The site on this Actinomycetes YlxR domain-containing protein poses a mixed chemical problem. Charged side chains, which need polar partners when they are taken out of water, lie among prolines and other nonpolar groups, which favor close packing. An antibody Fv has to accommodate both.

Target sequence: MSGRTHARACPERTCVGCRERAAKSELLRIVADGDACVPDPRGTLPGRGAYVHPASVCLDLAVRRRAFPRAFKAKGPFDPAAVQRFVERVTP

Starting Fv: VH: EVQLVQSGAEVKKPGSSVKVSCKASGYTFTSHPISWVRQAPGQGLEWMGVIDPKNGKTNYAQKFQGRVTITADESTSTAYMELSSLRSEDTAVYYCARNRVPNLTQFDYWGQGTLVTVSS VL: NFMLTQPHSVSESPGKTVTISCTRSSGSSGIIVVQWYQQRPGSAPTTVIYENNKRPSGVPDRFSGSIDSSSNSASLTISGLKTEDEADYYCQSYDWLEVVWVFGGGTKLTVL

This is the structural model for those sequences.
């Protein structure tokens, strides 16, 4: 019994801030909840996700580049405050 | 060229404290966290803690919580690790290592190491 | 937090291939991601593999890394072994939720 096909498909995502690729497990998933961004560190919440390094520099770039409306395929600004607070907590 | 240059070897008595310095050059000091990693003779690498020099925020391995203090001085581009209540088991080489940004998982540059010997 | 387990030692002849395993303790979520460091006696560690399978500039392509998510493990493979590959090798992971870095116990590679 082997899970090597899933290991071979080690999923990567592009950080929407710095645009570098990384293993999905190293990135913070962010989803929309109404007009806000919500952190999804366990990857369990429904909807389209955006992925970002859990670092202020990448989150700030994502906000500046308007990456969240594009990733969610939805109009309107999304309030990043909850994600900003989460990232601040998990960065050293 | 990124460099991390550490202070020299020290010999300490049990119950005392040691403070090791790590002077960084070749990059913007506040752009990367600095971790401290130790290695007892013949043993493996052990992460002790990290500081973000930008805001002074630290996080320590549970084993060292309460005994280790990591600080940074932006004006001299120097990080410090102080370990108190020394025991003979704290005899080790202590390394500073720079965390990569934005992916903090790896240590991309290491200091040369500082031997701290704790003996009676 | 989790632990990373490596074999204590491995050995192989020059020109052959060796694989060093790194197994993460159960209960961790997400796909294992490791860095591999080489440490020669008296020297600081240096990176040979990061983010599972990426090589820093200057590291020969005979160093490669892989993972097996079903066994929650990573492997460092060194082909075409040379005597200068004799060193200690450490795997390392990062738990960004807990803000902790974890090293494996290390593997002494002997090239005979």
């Amino acid at each position: 019994m082997s899970g090597r096909t899933h290991a071979r498909a080690c999923p990567e995502r592009t950080c929407v801030g710095c645009r570098e690729r990384a293993a999905k497990s190293e990135l913070l998933r962010i989803v929309a909840d109404g007009d806000a961004c919500v952190p999804d560190p366990r990857g369990t919440l429904p909807g389209r996700g955006a992925y970002v390094h859990p670092a202020s520099v990448c989150l700030d770039l994502a906000v500046r580049r308007r990456a969240f409306p594009r990733a969610f395929k939805a109009k309107g600004p999304f309030d990043p405050a909850a994600v900003q607070r989460f990232v601040e907590r998990v960065t050293p | 060229e990124v460099q991390l240059v550490q202070s020299g070897a020290e010999v300490k008595k049990p119950g005392s404290s040691v403070k090791v310095s790590c002077k960084a050059s070749g990059y913007t000091f506040t752009s990367h966290p600095i971790s401290w990693v130790r290695q007892a003779p013949g043993q493996g690498l052990e992460w002790m803690g990290v500081i973000d020099p930008k805001n002074g925020k630290t996080n320590y391995a549970q084993k060292f919580q309460g005994r280790v203090t990591i600080t940074a001085d932006e004006s001299t581009s120097t990080a410090y690790m102080e370990l108190s209540s020394l025991r003979s088991e704290d005899t080790a080489v202590y390394y500073c290592a720079r965390n990569r940004v934005p992916n903090l998982t790896q240590f991309d540059y290491w200091g040369q190491g500082t031997l701290v010997t704790v003996s009676s | 937090n989790f632990m990373l387990t490596q074999p204590h030692s491995v050995s192989e002849s020059p020109g052959k291939t060796v694989t060093i395993s790194c197994t993460r303790s159960s209960g961790s979520s997400g796909i294992i991601v490791v860095q591999w460091y080489q440490q020669r006696p008296g020297s600081a560690p240096t990176t040979v593999i990061y983010e599972n399978n990426k090589r820093p500039s200057g590291v020969p392509d005979r160093f490669s890394g892989s993972i097996d998510s079903s066994s929650n493990s990573a492997s460092l493979t060194i082909s075409g072994l040379k005597t200068e590959d004799e060193a200690d090798y450490y795997c390392q992971s990062y738990d960004w939720l807990e803000v902790v870095w974890v090293f494996g116990g290390g593997t002494k590679l002997t090239v005979l």

All structures and effects described here come from computation, and none was measured experimentally. Numbering is sequential along each chain, and antibody residues are marked VH or VL.

In the starting design, the first lead, VH Asn103 and Thr105 hydrogen-bond to target Glu26, and CDR-H2 lies against the target's C-terminal Pro92. VL Trp96 covers a largely nonpolar patch that includes target Leu28, Pro54, Phe86 and Val90.

## Variant 1: VH 50

VH Val50→Trp makes predicted binding much weaker. The valine, in CDR-H2, rests against target Pro92, whereas the tryptophan variant yields no reliable model of the complex. The indole is probably too large for the space beside the proline.

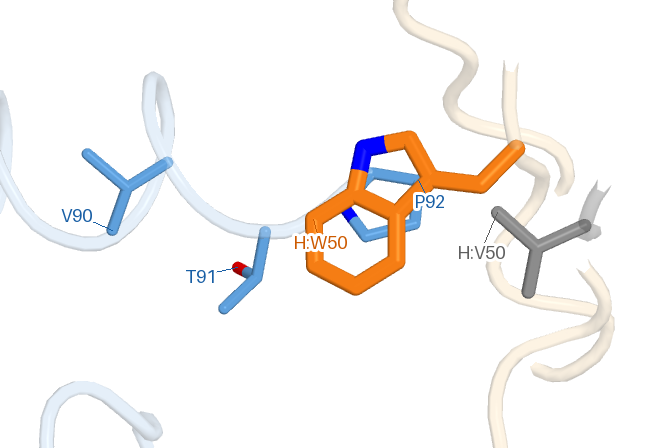
VH Val50→Trp near target Val90, Thr91 and Pro92, with the old side chain gray, the new one orange and the target residues blue. The close-ups each come from a single predicted structure, whose polar contacts are dashed; the text follows the consensus of the predictions, so the two can differ.

## Variant 2: VL 55 and 94

The predicted effect of VL Arg55→Leu + VL Tyr94→Arg is positive, and this variant becomes the current lead. VL position 55, in CDR-L2, has no consistent target contact with either side chain, and VL position 94, in CDR-L3, only grazes target Val90 before and after. Nearby, VL Trp96 loses its contact with target Pro41. These contacts do not explain the gain, and neither substitution can be credited alone.

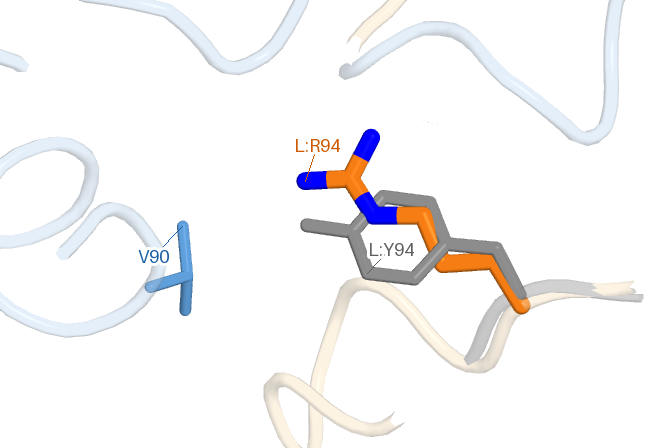
VL Tyr94→Arg beside target Val90.

## Variant 3: VH 52 and 103

With VH Asp52→Trp + VH Asn103→Asp, computed binding goes down sharply. In the current lead, VH Asp52 touches target Pro92 and VH Asn103 hydrogen-bonds to target Glu26, but the variant cannot be placed with confidence. Tryptophan may crowd the proline, and aspartate would face the glutamate with a like charge in place of a hydrogen-bond donor. Either or both could be responsible.

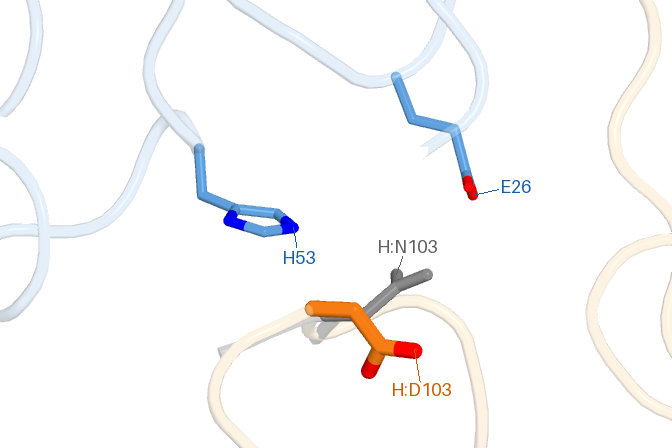
VH Asn103→Asp with target Glu26 and His53, the variant superimposed on the earlier design's pose.

## Variant 4: VH 105

VH Thr105→Ser gives a better predicted binder and is carried forward. Both side chains hydrogen-bond from CDR-H3 to target Glu26, so the type of contact is unchanged. Serine lacks threonine's methyl group, which may let the hydroxyl approach the carboxylate more comfortably.

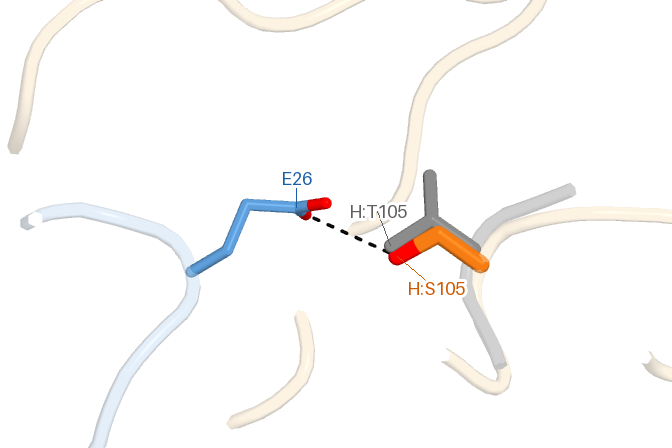
VH Thr105→Ser beside target Glu26.

## Variant 5: VH 105

The modelled interaction gets weaker with VH Ser105→Asn, so serine stays. The amide still hydrogen-bonds to target Glu26, as both hydroxyl side chains do. Since the smallest of the three fares best, the size and geometry of the donor seem to matter as well as the presence of the bond.

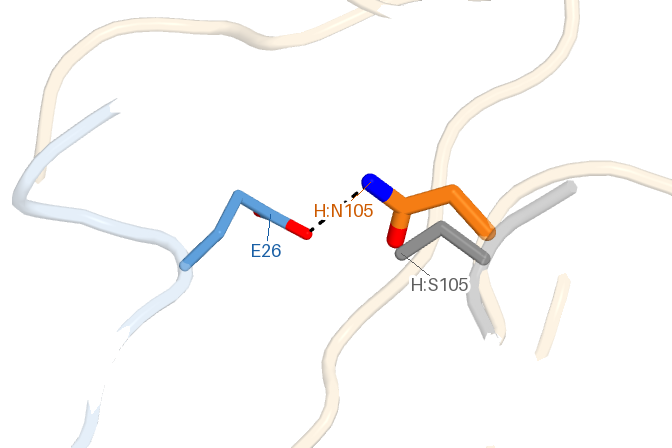
VH Ser105→Asn beside target Glu26.

## Variant 6: VL 33

VL Val33→Asn has a strongly negative predicted effect. The valine, in CDR-L1, lies against target Glu26, and asparagine keeps that contact while adding a hydrogen bond. However, VL Ile31 loses both its packing against target Pro11 and its backbone hydrogen bond to target Ser25, and VL Trp96 comes away from target Glu26. The new bond appears to come at the expense of the surrounding fit.

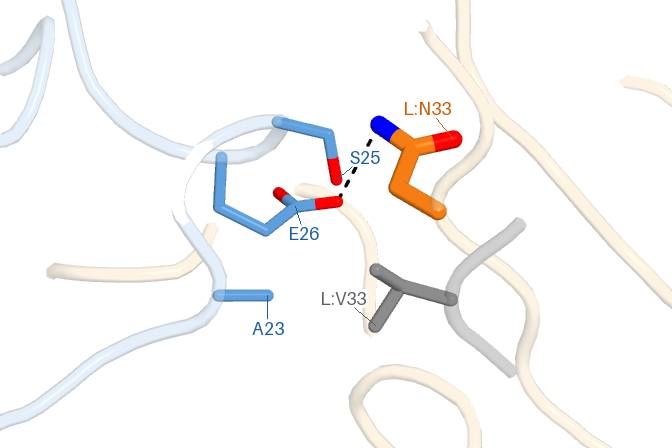
VL Val33→Asn with target Ala23, Ser25 and Glu26.

## Variant 7: VL 94

Predicted binding is far weaker with VL Arg94→Thr. The arginine makes only marginal contact with target Pro54 and Val90, yet its replacement leaves no dependable binding geometry. Such light contact does not account for so large a loss, which suggests an indirect role, perhaps in supporting CDR-L3.

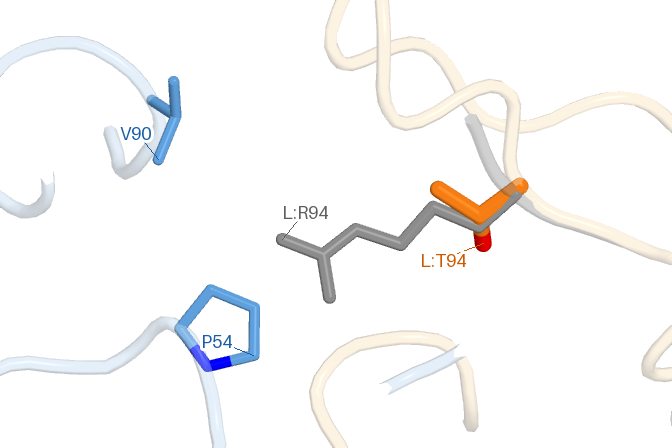
VL Arg94→Thr with target Pro54 and Val90, the variant overlaid on the earlier design's pose.

## Variant 8: VH 59

VH Asn59→Leu leaves computed binding essentially unchanged and is not adopted. The asparagine, in CDR-H2, only brushes target Thr91 and Pro92, whereas leucine packs against both. Closer nonpolar contact at this position thus brings no evident net benefit.

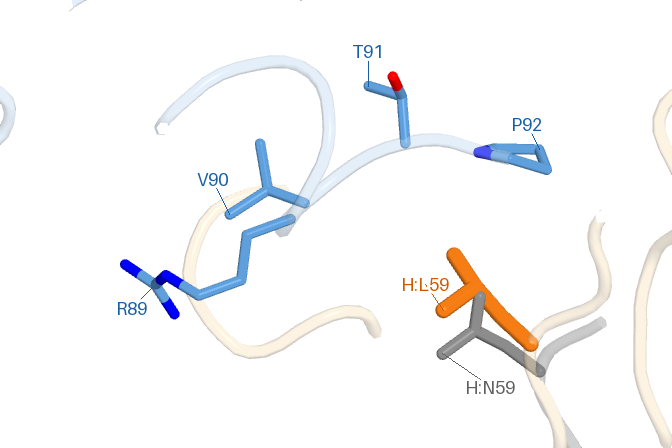
VH Asn59→Leu with target Arg89, Val90, Thr91 and Pro92.

## Variant 9: VL 94

The VL Arg94→Phe variant is a much poorer predicted binder. The arginine's glancing contacts with target Pro54 and Val90 give way to a complex that cannot be modelled reliably, so bulk alone seems insufficient. Arginine and the original tyrosine both permit a defined complex, and both carry a polar group far from the backbone. Phenylalanine and threonine lack that feature, which may be the relevant difference.

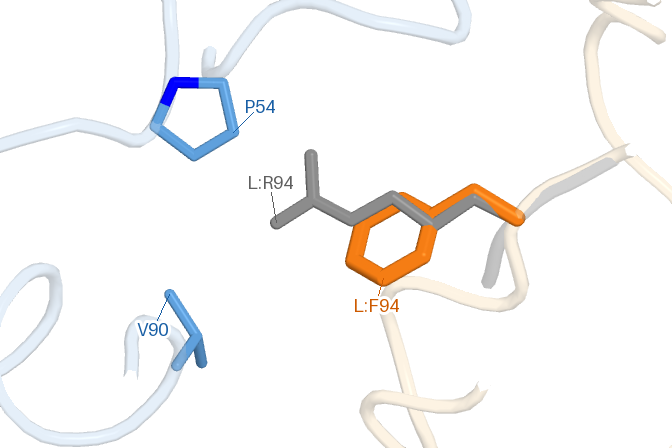
VL Arg94→Phe with target Pro54 and Val90, the variant placed on the earlier design's pose.

## Variant 10: VL 30

Computed binding goes down steeply with VL Gly30→Pro. The glycine, in CDR-L1, just reaches target Ser25, and proline makes no persistent target contact. Its neighbor VL Ile31 loses contact with target Pro11 and the backbone bond to target Ser25, while VH Asn103 loses its bond to target Glu26. Proline's restricted backbone probably disfavors a loop shape that glycine allows.

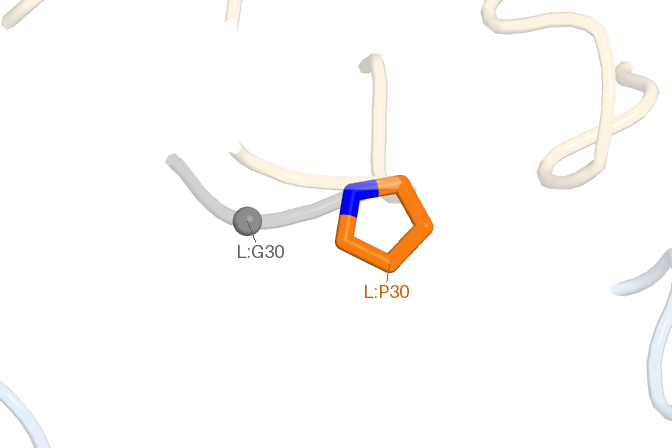
VL Gly30→Pro, with the earlier antibody superimposed on the new pose and no target residue near enough to draw.

## Variant 11: VH 33 and VL 33

Combining VH Pro33→Leu + VL Val33→Asn makes the modelled interaction much weaker. In the current lead, the CDR-H1 proline sits against target Pro92 and the CDR-L1 valine against target Glu26. With both replaced, no convincing complex emerges. The VL substitution is already very unfavorable alone, so the leucine's contribution cannot be judged.

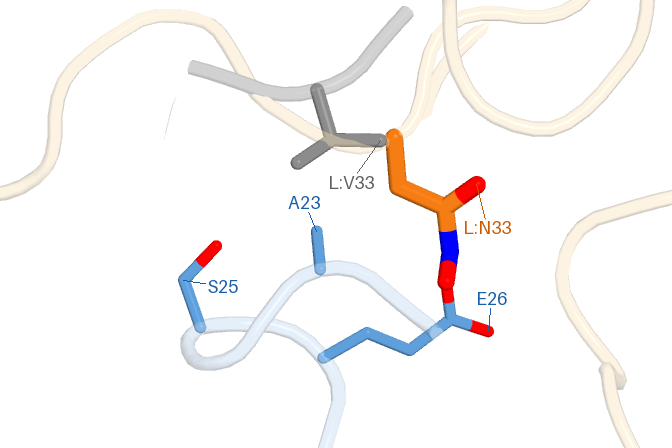
The VL Val33→Asn substitution of this pair, near target Ala23, Ser25 and Glu26.

## Variant 12: VH 57

For VH Lys57→Tyr, the predicted effect is negative. The lysine, in CDR-H2, hydrogen-bonds to the backbone of target Glu88 and Thr91 and touches Pro92. Tyrosine bonds instead to the backbone of target Arg89 and packs against Arg89, Thr91 and Pro92. VH Leu104 also gains contact with target Pro92, and VL Trp96 with target Pro41. The added packing apparently fails to replace a flexible, positively charged donor suited to the carbonyls at the end of a helix.

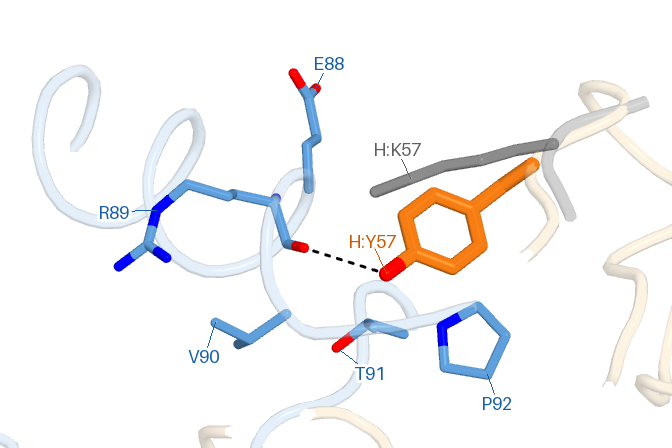
VH Lys57→Tyr alongside target Glu88 through Pro92.

## Variant 13: VH 33

VH Pro33→Ala yields a poorer predicted binder. The proline ring packs against target Pro92, which alanine scarcely reaches. New contacts form elsewhere, between VH Pro102 and target Cys18, VH Leu104 and target Pro92, and VL Val33 and target Ala23. They seem not to compensate for the ring's direct contact, or possibly for the rigidity it gives CDR-H1.

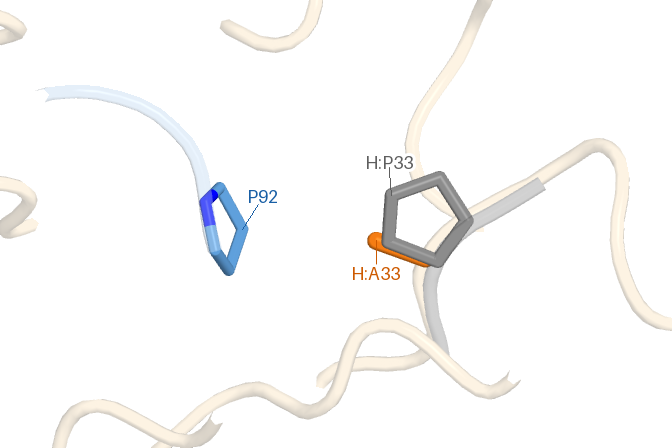
VH Pro33→Ala beside target Pro92.

## Variant 14: VH 103 and VL 97

Predicted binding is weaker with VH Asn103→Ser + VL Leu97→Ile. In CDR-H3, the shorter serine loses the hydrogen bond to target Glu26 and only skims that residue and His53. In CDR-L3, leucine packs against target Pro41 and Phe86, while isoleucine, which branches closer to the backbone, makes only faint contact with target Pro41 and Val90. Both sites loosen, and their shares of the loss cannot be separated.

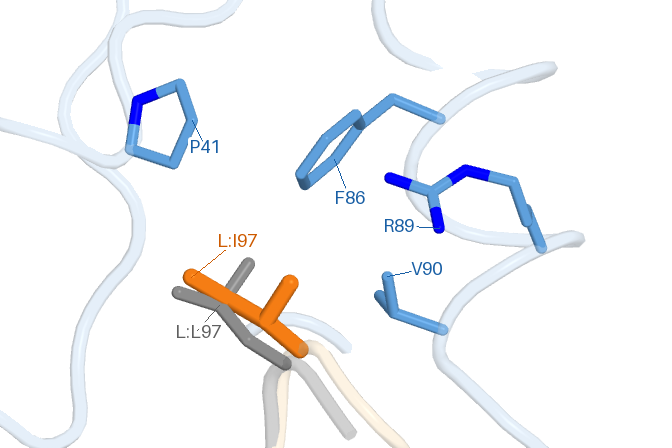
VL Leu97→Ile with target Pro41, Phe86, Arg89 and Val90.

## Variant 15: VH 59 and VL 33

VH Asn59→Val + VL Val33→Asn has a large negative predicted effect. The new VH valine packs against target Pro92, which the asparagine only grazed, and VL Asn33 again adds a hydrogen bond to target Glu26. Meanwhile, the bonds from VH Asn103 to target Glu26 and from the VL Ile31 backbone to target Ser25 disappear. The resemblance to variant 6 points to the VL substitution, although the VH valine is not tested alone.

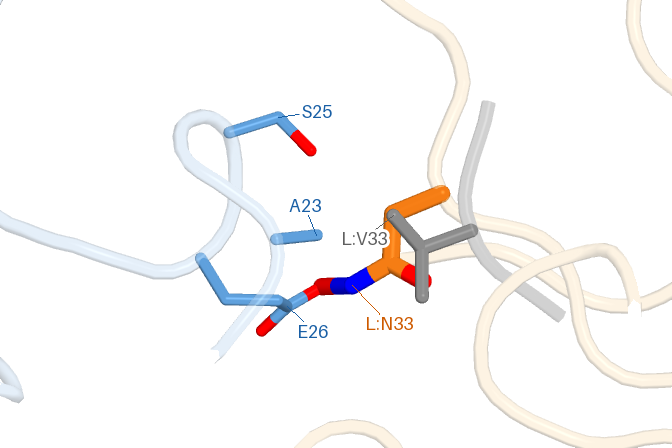
VL Val33→Asn in this variant, with target Ala23, Ser25 and Glu26.

## Variant 16: VL 31

With VL Ile31→Asp, the modelled interaction gets stronger, and the variant becomes the current lead. The isoleucine, in CDR-L1, contacts target Ala9 and Pro11, whereas aspartate lies against target Cys10. The backbone hydrogen bond to target Ser25 is preserved. A carboxylate may suit this arginine-rich part of the target, where Arg8 lies nearby, but no salt bridge is seen and the explanation is tentative.

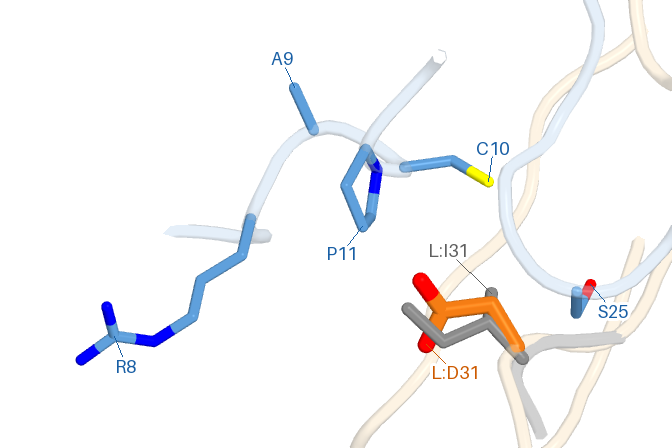
VL Ile31→Asp with target Arg8, Ala9, Cys10, Pro11 and Ser25.

## Overall result

Variant 16 is the best design of the series, with a confidently modelled interface and far stronger predicted binding than the starting Fv. It carries VH Thr105→Ser + VL Ile31→Asp + VL Arg55→Leu + VL Tyr94→Arg.

Final Fv: VH: EVQLVQSGAEVKKPGSSVKVSCKASGYTFTSHPISWVRQAPGQGLEWMGVIDPKNGKTNYAQKFQGRVTITADESTSTAYMELSSLRSEDTAVYYCARNRVPNLSQFDYWGQGTLVTVSS VL: NFMLTQPHSVSESPGKTVTISCTRSSGSSGDIVVQWYQQRPGSAPTTVIYENNKLPSGVPDRFSGSIDSSSNSASLTISGLKTEDEADYYCQSRDWLEVVWVFGGGTKLTVL

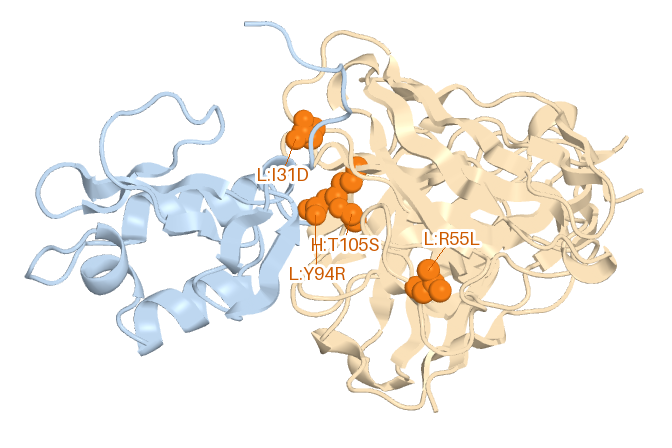
The whole final complex, with the target pale blue, the antibody pale orange and the side chains that differ from the start shown as orange spheres.

## What the predictions favor

At target Glu26, the predictions favor neutral hydrogen-bond donors from CDR-H3, namely asparagine at VH 103 and a small serine at VH 105, with nonpolar VL Val33 alongside. In CDR-L1 they favor glycine at VL 30 and aspartate at VL 31, with the backbone bond to target Ser25 intact.

The target's C-terminus is best served by compact residues around Pro92 (VH Pro33, Val50 and Asp52) and by VH Lys57 bonding to the target backbone. VL Trp96, Leu97 and Val99 cover the nonpolar surface around target Phe86 and Val90, although none is varied alone. VL 94 appears to need a long side chain with a polar tip, despite its minimal contact.

The predictions argue against bulk at VH 50, proline at VL 30, asparagine at VL 33, and threonine or phenylalanine at VL 94. Less certainly, they also disfavor an acid at VH 103, facing target Glu26. More generally, they favor preserving the existing hydrogen bonds and close fit over adding contacts that displace them.